# Mutations in a nanobody designed against a plasmid stabilization protein

The starting design is a 115-residue nanobody (VHH) modelled against a mostly helical surface of a plasmid stabilization system protein from Methylobacteriaceae.

Target sequence: MKLEISRRAARRLHEIADYIHRENPSAALHVQRTIRAAFALLATYPDAGRVVRPKLRRFVVPRLPYLIYYTVDETIDAVIIVTIRHAAQRRQN

Starting nanobody: QLQLVESGGGLVQAGGSMRLSCAASRNYDAYIMGWHRQAPGKQRELVAKITPTSTNYADSVKGRFTISRDNTKNTVYLQMNSLKVEDTAVYYCAADSWFTGSSYWGQGTQVTVSS

Predicted complex (target, then binder):
């Protein structure tokens, strides 16, 4: 399937890139490559993520604290990345 | 596919101002948008880049050039003030996807600064 990135997901990705470049620049290339590989995997295996709501799936990026939320639109043969969240942002105290 | 079309170049006197435009064929939020320039006999160099969250400038243009975007028109601008003869170059709009590795370039627009 082709991969499409929503405007919201694009903003989140740039925020992640800016944060890592500022706080841990030596990790920036590794994070970039790992997220690219996750997107390629989802385009090949759109069912890889867990269903968390009707028509919404969540994929845990391996060895990184990021969650990819996406939908599969079979009518246009596309995986649509809806947002990306840091795993700690979902944590309750 | 992302197509990029530059406009707004031309001849300007030193000390003058000029605004370049780069129209994108679709939404570009997933890209790092930027302006590069190539002077005769020199390598192409980054001038400015913009994302939804950041801007960055080459030291040679800081304080004189401003990159901006209008998302309702899918257009990126380069406002060039206090132009110098050494700013003479072909200016290229570029889009780089940090997340997919795709890269796209416009055909360029000539800027000539006369003394």

Numbering is sequential along each chain and follows no antibody scheme. In the nanobody's CDR1 loop, D29 forms a salt bridge with target R7 and a backbone hydrogen bond with target H14. CDR2 residues T51, P52 and T53 gather around that histidine, and T53 also touches target E15 and hydrogen-bonds to D18. In CDR3, W98 lies against target A17 and Q32, F99 meets target L13 and F39, and backbone hydrogen bonds tie the loop to target Q32 and R36.

All structures and binding effects here come from computation rather than measurement. Every mutation is in the nanobody, and each mutant is built from and compared with the template, the best design so far.

## N27F and S97T

N27 only grazes target R7, while S97 makes a backbone hydrogen bond to target R36. The double mutant is predicted to bind more weakly. It yields no reliable pose, so the cause is unclear, and the starting design remains the template.

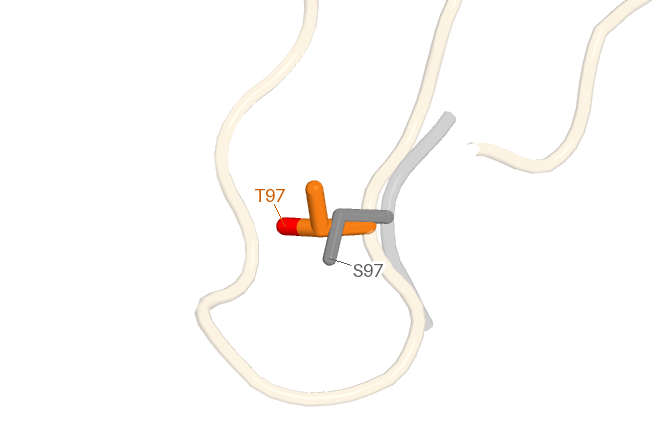
S97T is shown with the old side chain gray and the new one orange; target residues, blue in these close-ups, are too distant to appear here. Dashes in these pictures mark polar contacts in a single prediction; a bond that most other predictions lack is treated as absent in the text.

## F99D

F99 rests against target L13 and F39. With aspartate in its place, predicted binding is weaker. The mutant cannot be placed with confidence, but burying a charge among hydrophobic side chains is a likely cost.

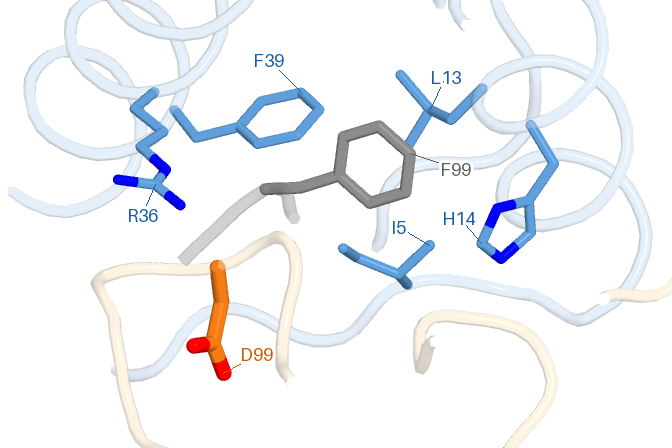
F99D is overlaid on the template's pose, beside target I5, L13, H14, R36 and F39.

## F99Y and G101D

This mutant adds a hydroxyl to F99, beside target L13 and F39, and replaces G101, which hardly reaches target R36. It is predicted to bind about as tightly as the template, which is retained. Y99 contacts target L3, I5 and F39, while target R36 gains a salt bridge from D101 and a backbone hydrogen bond from T100. These contacts do not explain the lack of improvement.

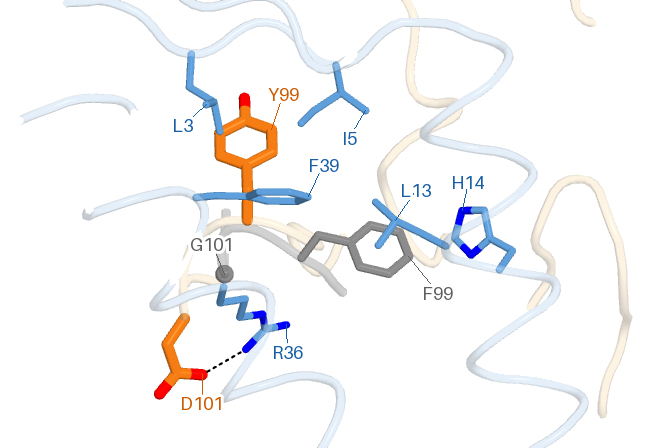
F99Y and G101D appear with target L3, I5, L13, H14, R36 and F39.

## A30F and G101D

A30 makes only glancing contact with target A10 and H14, as G101 does with target R36. The mutant is predicted to bind more tightly and becomes the template.

F30 lies against target I5 and L13 and makes a backbone hydrogen bond to H14. D101 pairs with target R36, whose backbone hydrogen bond with S97 gives way to one with T100. W98 also reaches target A28, and F99 target A17. Added hydrophobic burial and charge pairing may both help, but neither mutation is tested alone.

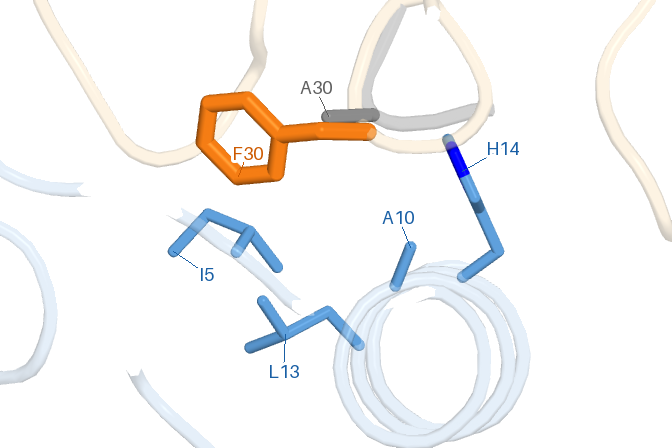
A30F is shown among target I5, A10, L13 and H14.

## F30V and W98T

F30 covers target I5 and L13, and W98 now spans target A17, H21, A28, V31 and Q32. Shrinking both weakens predicted binding. V30 loses target L13, and T98 has only a hydrogen bond to target Q32. The smaller side chains probably bury too little surface, though their separate costs are unknown.

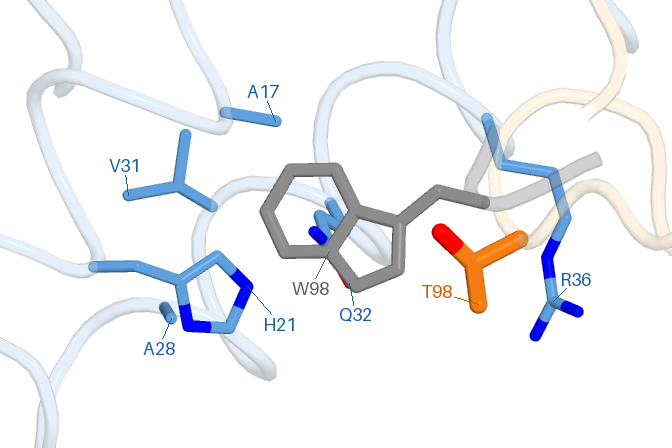
W98T is shown with target A17, H21, A28, V31, Q32 and R36.

## D96T and S102D

Neither D96 nor S102, both in CDR3, has a lasting contact with the target. Tighter binding is predicted for the mutant, and both mutations are carried forward. The new residues also lack steady contacts, although S97 regains its backbone hydrogen bond to target R36. Moving the negative charge may favor the loop's bound shape, but direct contacts offer little explanation.

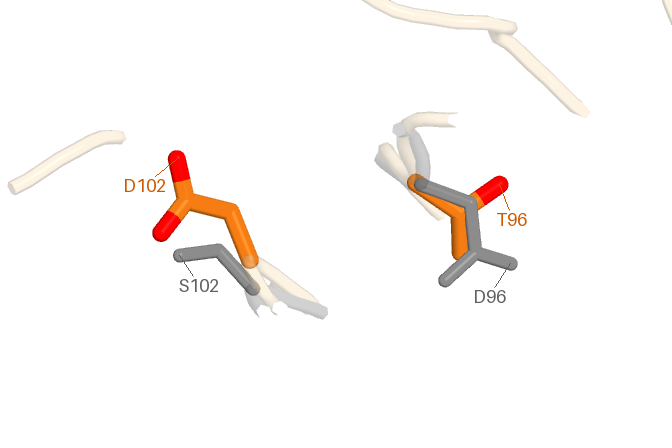
D96T and S102D are shown, with no target residue near enough to draw.

## W98L

W98 covers target A17, H21, A28, V31 and Q32, with backbone hydrogen bonds to Q32 and R36. The leucine mutant is predicted to bind far more weakly. No dependable pose emerges, but leucine probably cannot cover the broad patch that the indole ring occupies.

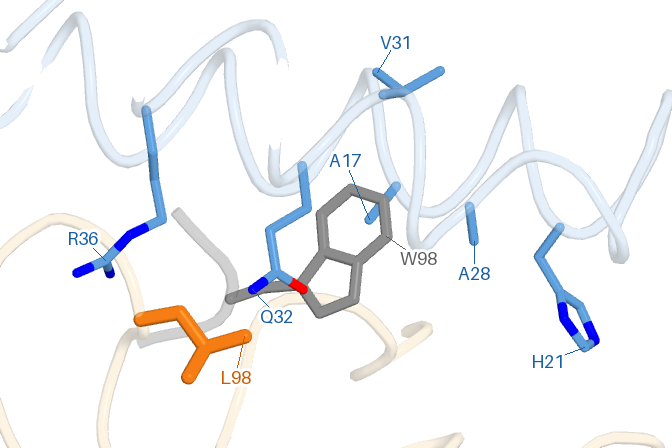
W98L appears beside target A17, H21, A28, V31, Q32 and R36.

## F99Y

In the current template, F99 touches target L13, A17 and I35. Tyrosine tightens predicted binding, and this mutant becomes the template. Y99 sits against target L13, I35 and F39 and hydrogen-bonds to the backbone of L13 and A17. Its hydroxyl plausibly adds a polar anchor while the ring stays buried. Y99 sits differently in the earlier mutant with G101D, suggesting that its value depends on its surroundings.

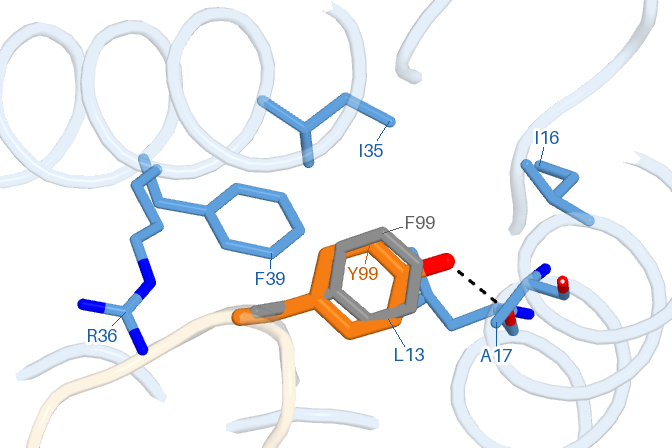
F99Y is shown among target L13, I16, A17, I35, R36 and F39.

## F30W and D101F

F30 contacts target I5 and L13, and D101 forms the salt bridge with target R36. Predicted binding is much weaker when both are replaced. W30 keeps the same partners, whereas F101 merely leans on the arginine. Y99 loses its hold on target A17 and F39, and T100 its bond to target R36. The missing charge pair is a likely cause, though the bulk of W30 may contribute.

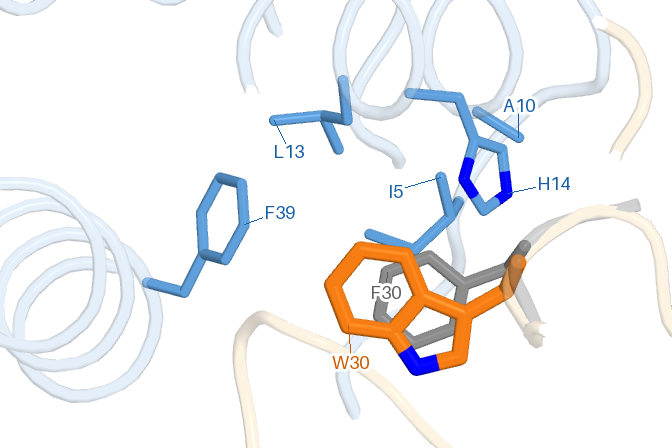
F30W appears with target I5, A10, L13, H14 and F39.

## I32F and S97D

I32 just brushes target H14, and in this template S97 only skims target R36. The mutant is predicted to bind far more weakly. Its pose is uncertain, so crowding by F32 and disturbance of CDR3 by D97 remain conjectures.

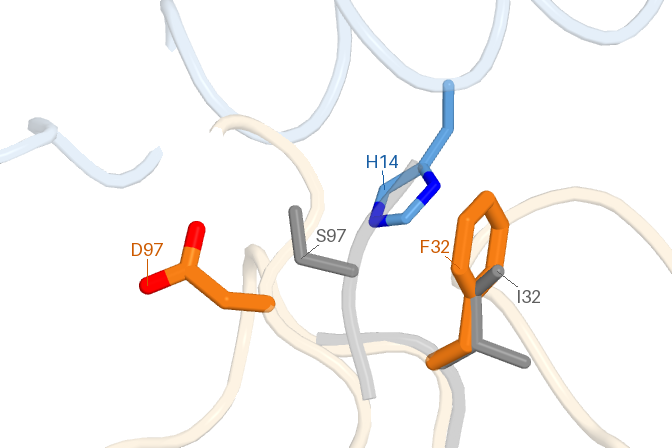
S97D and I32F are superimposed on the template's pose, with target H14.

## T51S and W98F

T51 rests on target H14, and W98 fills the patch around target A17, H21 and V31. Together, these conservative mutations weaken predicted binding. Both new side chains keep their packing partners, but the backbone hydrogen bonds from positions 98 and 100 to target R36 disappear, and Y99 leaves target F39. The smaller ring may seat CDR3 differently, although an effect of S51 cannot be excluded.

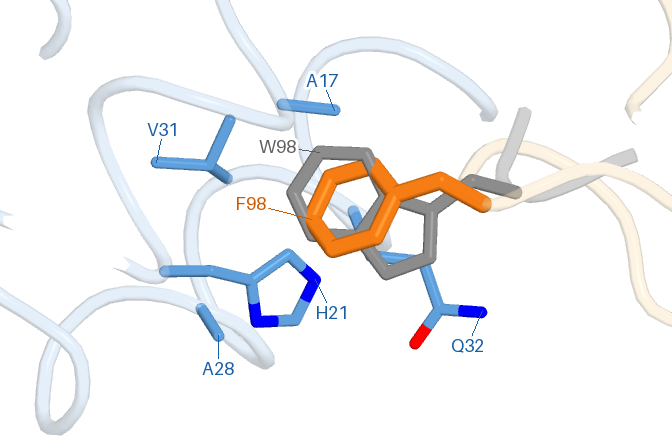
W98F is shown against target A17, H21, A28, V31 and Q32.

## T51E

T51, against target H14, is here changed alone. Much weaker binding is predicted with glutamate. There is no trustworthy pose, but a longer, acidic side chain could crowd the histidine or be repelled by nearby target D18.

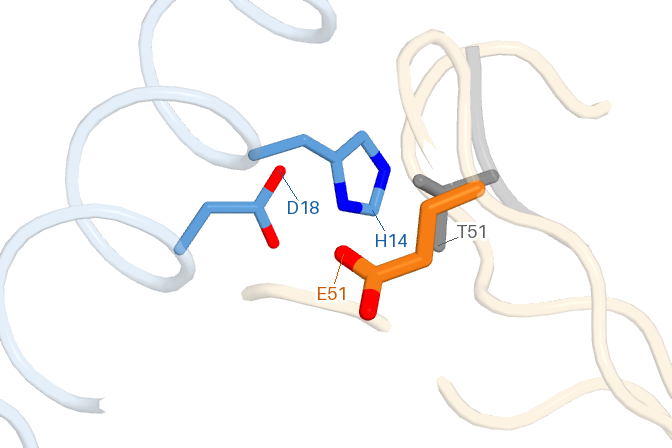
T51E is laid onto the template's pose, near target H14 and D18.

## N27D and Y99K

N27 lies at the fringe of target R7, while Y99 nestles among target L13, I35 and F39. This mutant is predicted to bind far more weakly and has no well-defined pose. As with F99D, a charge in this hydrophobic site is a plausible cause, but the share due to N27D is unknown.

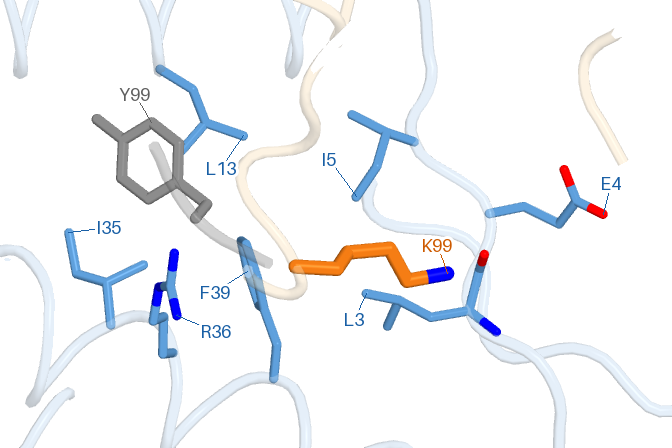
Y99K is overlaid on the template's pose, with target residues including I5, L13, I35, R36 and F39.

## D29G and D101T

D29 and D101 form salt bridges with target R7 and R36, respectively. Replacing both gives weaker predicted binding. G29 keeps the backbone hydrogen bond to target H14, and T101 scarcely reaches target R36. W98 picks up target I20, while Y99 loses target F39. The loss of one or both salt bridges probably accounts for the result.

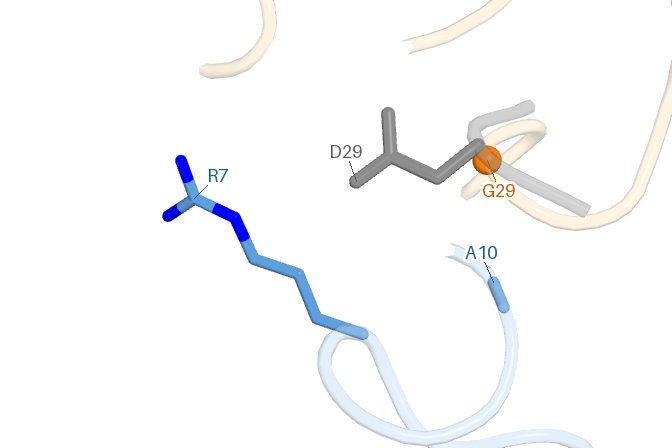
D29G is shown beside target R7 and A10.

## N27E and T100W

N27 makes little contact with target R7, and T100 has a backbone hydrogen bond to target R36. The mutant is predicted to bind more weakly, even though E27 forms a salt bridge with R7 and W100 contacts target L3, R36 and F39. W98 loses its bond to target R36, and Y99 its links to target A17 and F39. The bulky W100 may gain contacts at its neighbors' expense.

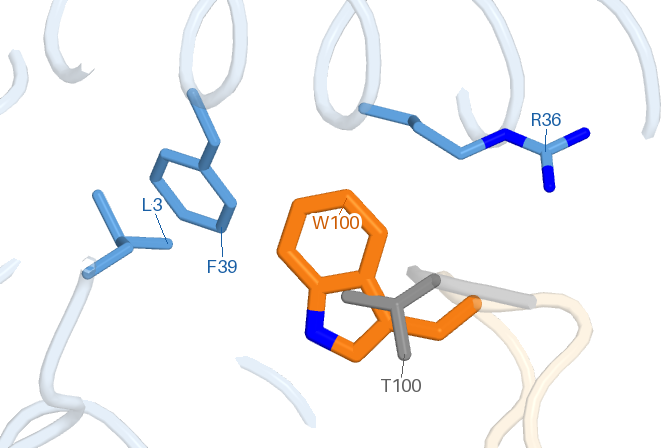
T100W appears with target L3, R36 and F39.

## F30Y

F30 lies on target I5 and L13, with a backbone hydrogen bond to H14. Adding a hydroxyl weakens predicted binding. Y30 retains these contacts and Y99 gains a backbone hydrogen bond to target R36, so the contacts do not explain the loss. The hydroxyl may be costly to bury in this nonpolar patch.

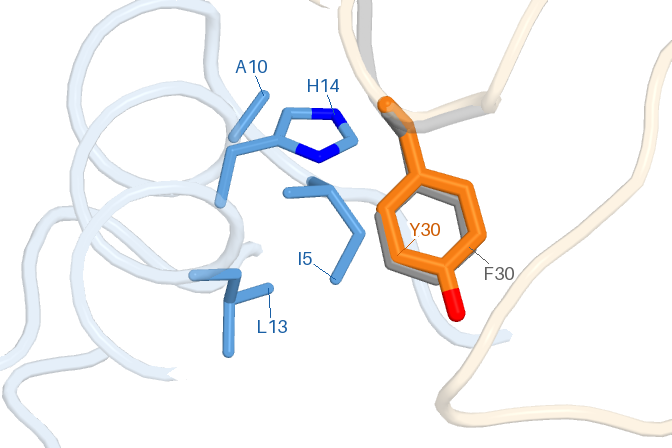
F30Y is shown among target I5, A10, L13 and H14.

## T53Y and Y99F

T53 touches target H14 and hydrogen-bonds to D18, while Y99 bonds to the target backbone at L13 and A17. The prediction is for much weaker binding. Y53 trades the bond with target D18 for one with E15, and F99 stays in its site without the hydrogen bonds. Reversing the favorable F99Y mutation probably explains part of the loss, and Y53 may add to it.

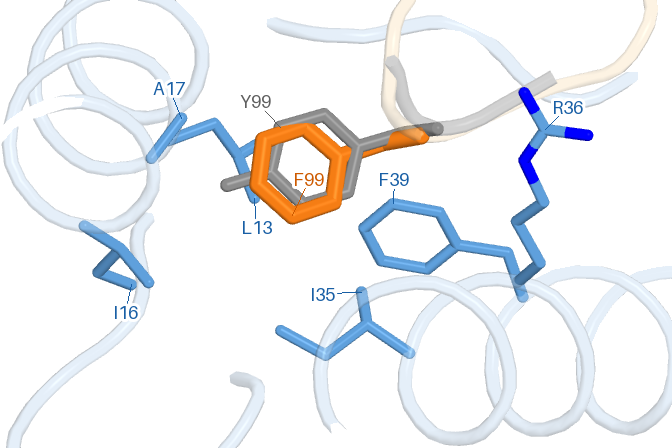
Y99F appears among target L13, I16, A17, I35, R36 and F39.

## W98Y and Y99L

W98 covers the patch around target A17 and V31, and Y99 the adjoining one at target L13, I35 and F39. With both changed, the nanobody is predicted to bind far more weakly. Its placement is unreliable, but two smaller side chains would probably leave this surface poorly filled.

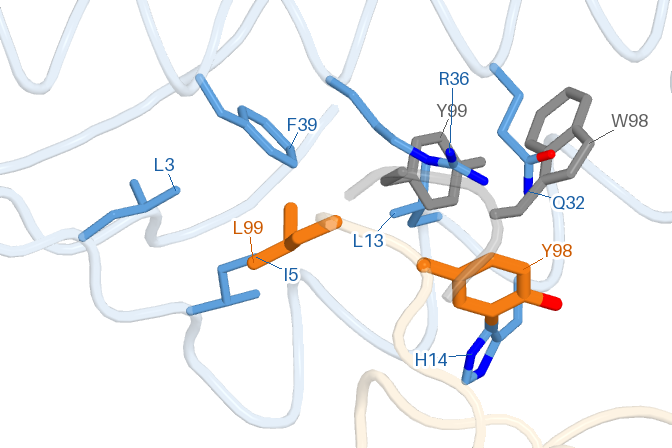
W98Y and Y99L are superimposed on the template's pose, with target L3, I5, L13, H14, Q32, R36 and F39.

## T53Y and D101E

T53 hydrogen-bonds to target D18, and D101 pairs with target R36. Predicted binding falls sharply in the mutant, and no convincing pose is found. Both mutants containing T53Y fare poorly, which casts suspicion on the tyrosine, but neither isolates it, and the longer E101 could also fit badly.

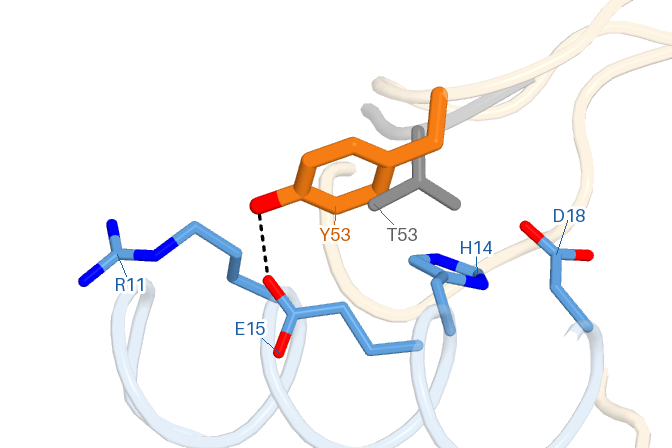
T53Y is shown with target R11, H14, E15 and D18.

## The design with A30F, D96T, F99Y, G101D and S102D

The template carrying these five mutations is the best design overall. It is predicted to bind far more tightly than the starting nanobody, and its interface is modelled with confidence.

Final nanobody: QLQLVESGGGLVQAGGSMRLSCAASRNYDFYIMGWHRQAPGKQRELVAKITPTSTNYADSVKGRFTISRDNTKNTVYLQMNSLKVEDTAVYYCAATSWYTDDSYWGQGTQVTVSS

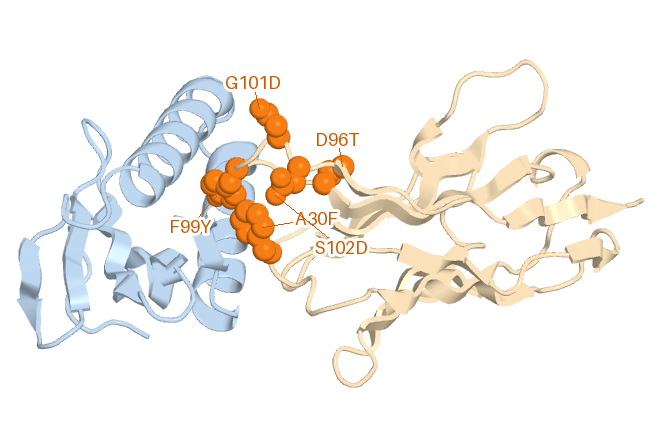
The whole final complex is shown with the target pale blue, the nanobody pale orange and the side chains that differ from the start as orange spheres.

## What this target wants from a binder

The predictions favor three aromatic side chains on the binder. Phenylalanine at position 30 covers target I5 and L13, tryptophan at 98 spans target A17, H21, A28, V31 and Q32, and tyrosine at 99 meets target L13, I35 and F39 while hydrogen-bonding to the target backbone. The rings are not interchangeable: a hydroxyl can improve predicted binding at 99, where it appears to find partners, but weakens it at 30.

Around this core, the favored design has aspartates at 29 and 101 facing target R7 and R36. Compact T51, P52 and T53 lie against target H14, with T53 bonding to target D18, and T100 makes a backbone hydrogen bond to target R36. Binder T96 and D102 are favored as a pair, apparently indirectly.

The predictions disfavor smaller residues at 98, charges at 99 and glutamate at 51. Less certainly, because the evidence comes from double mutants, they also disfavor removing the salt bridges or placing bulky rings at 32, 53, 100 or 101. New contacts at the rim seem worth little if they unsettle the aromatic core.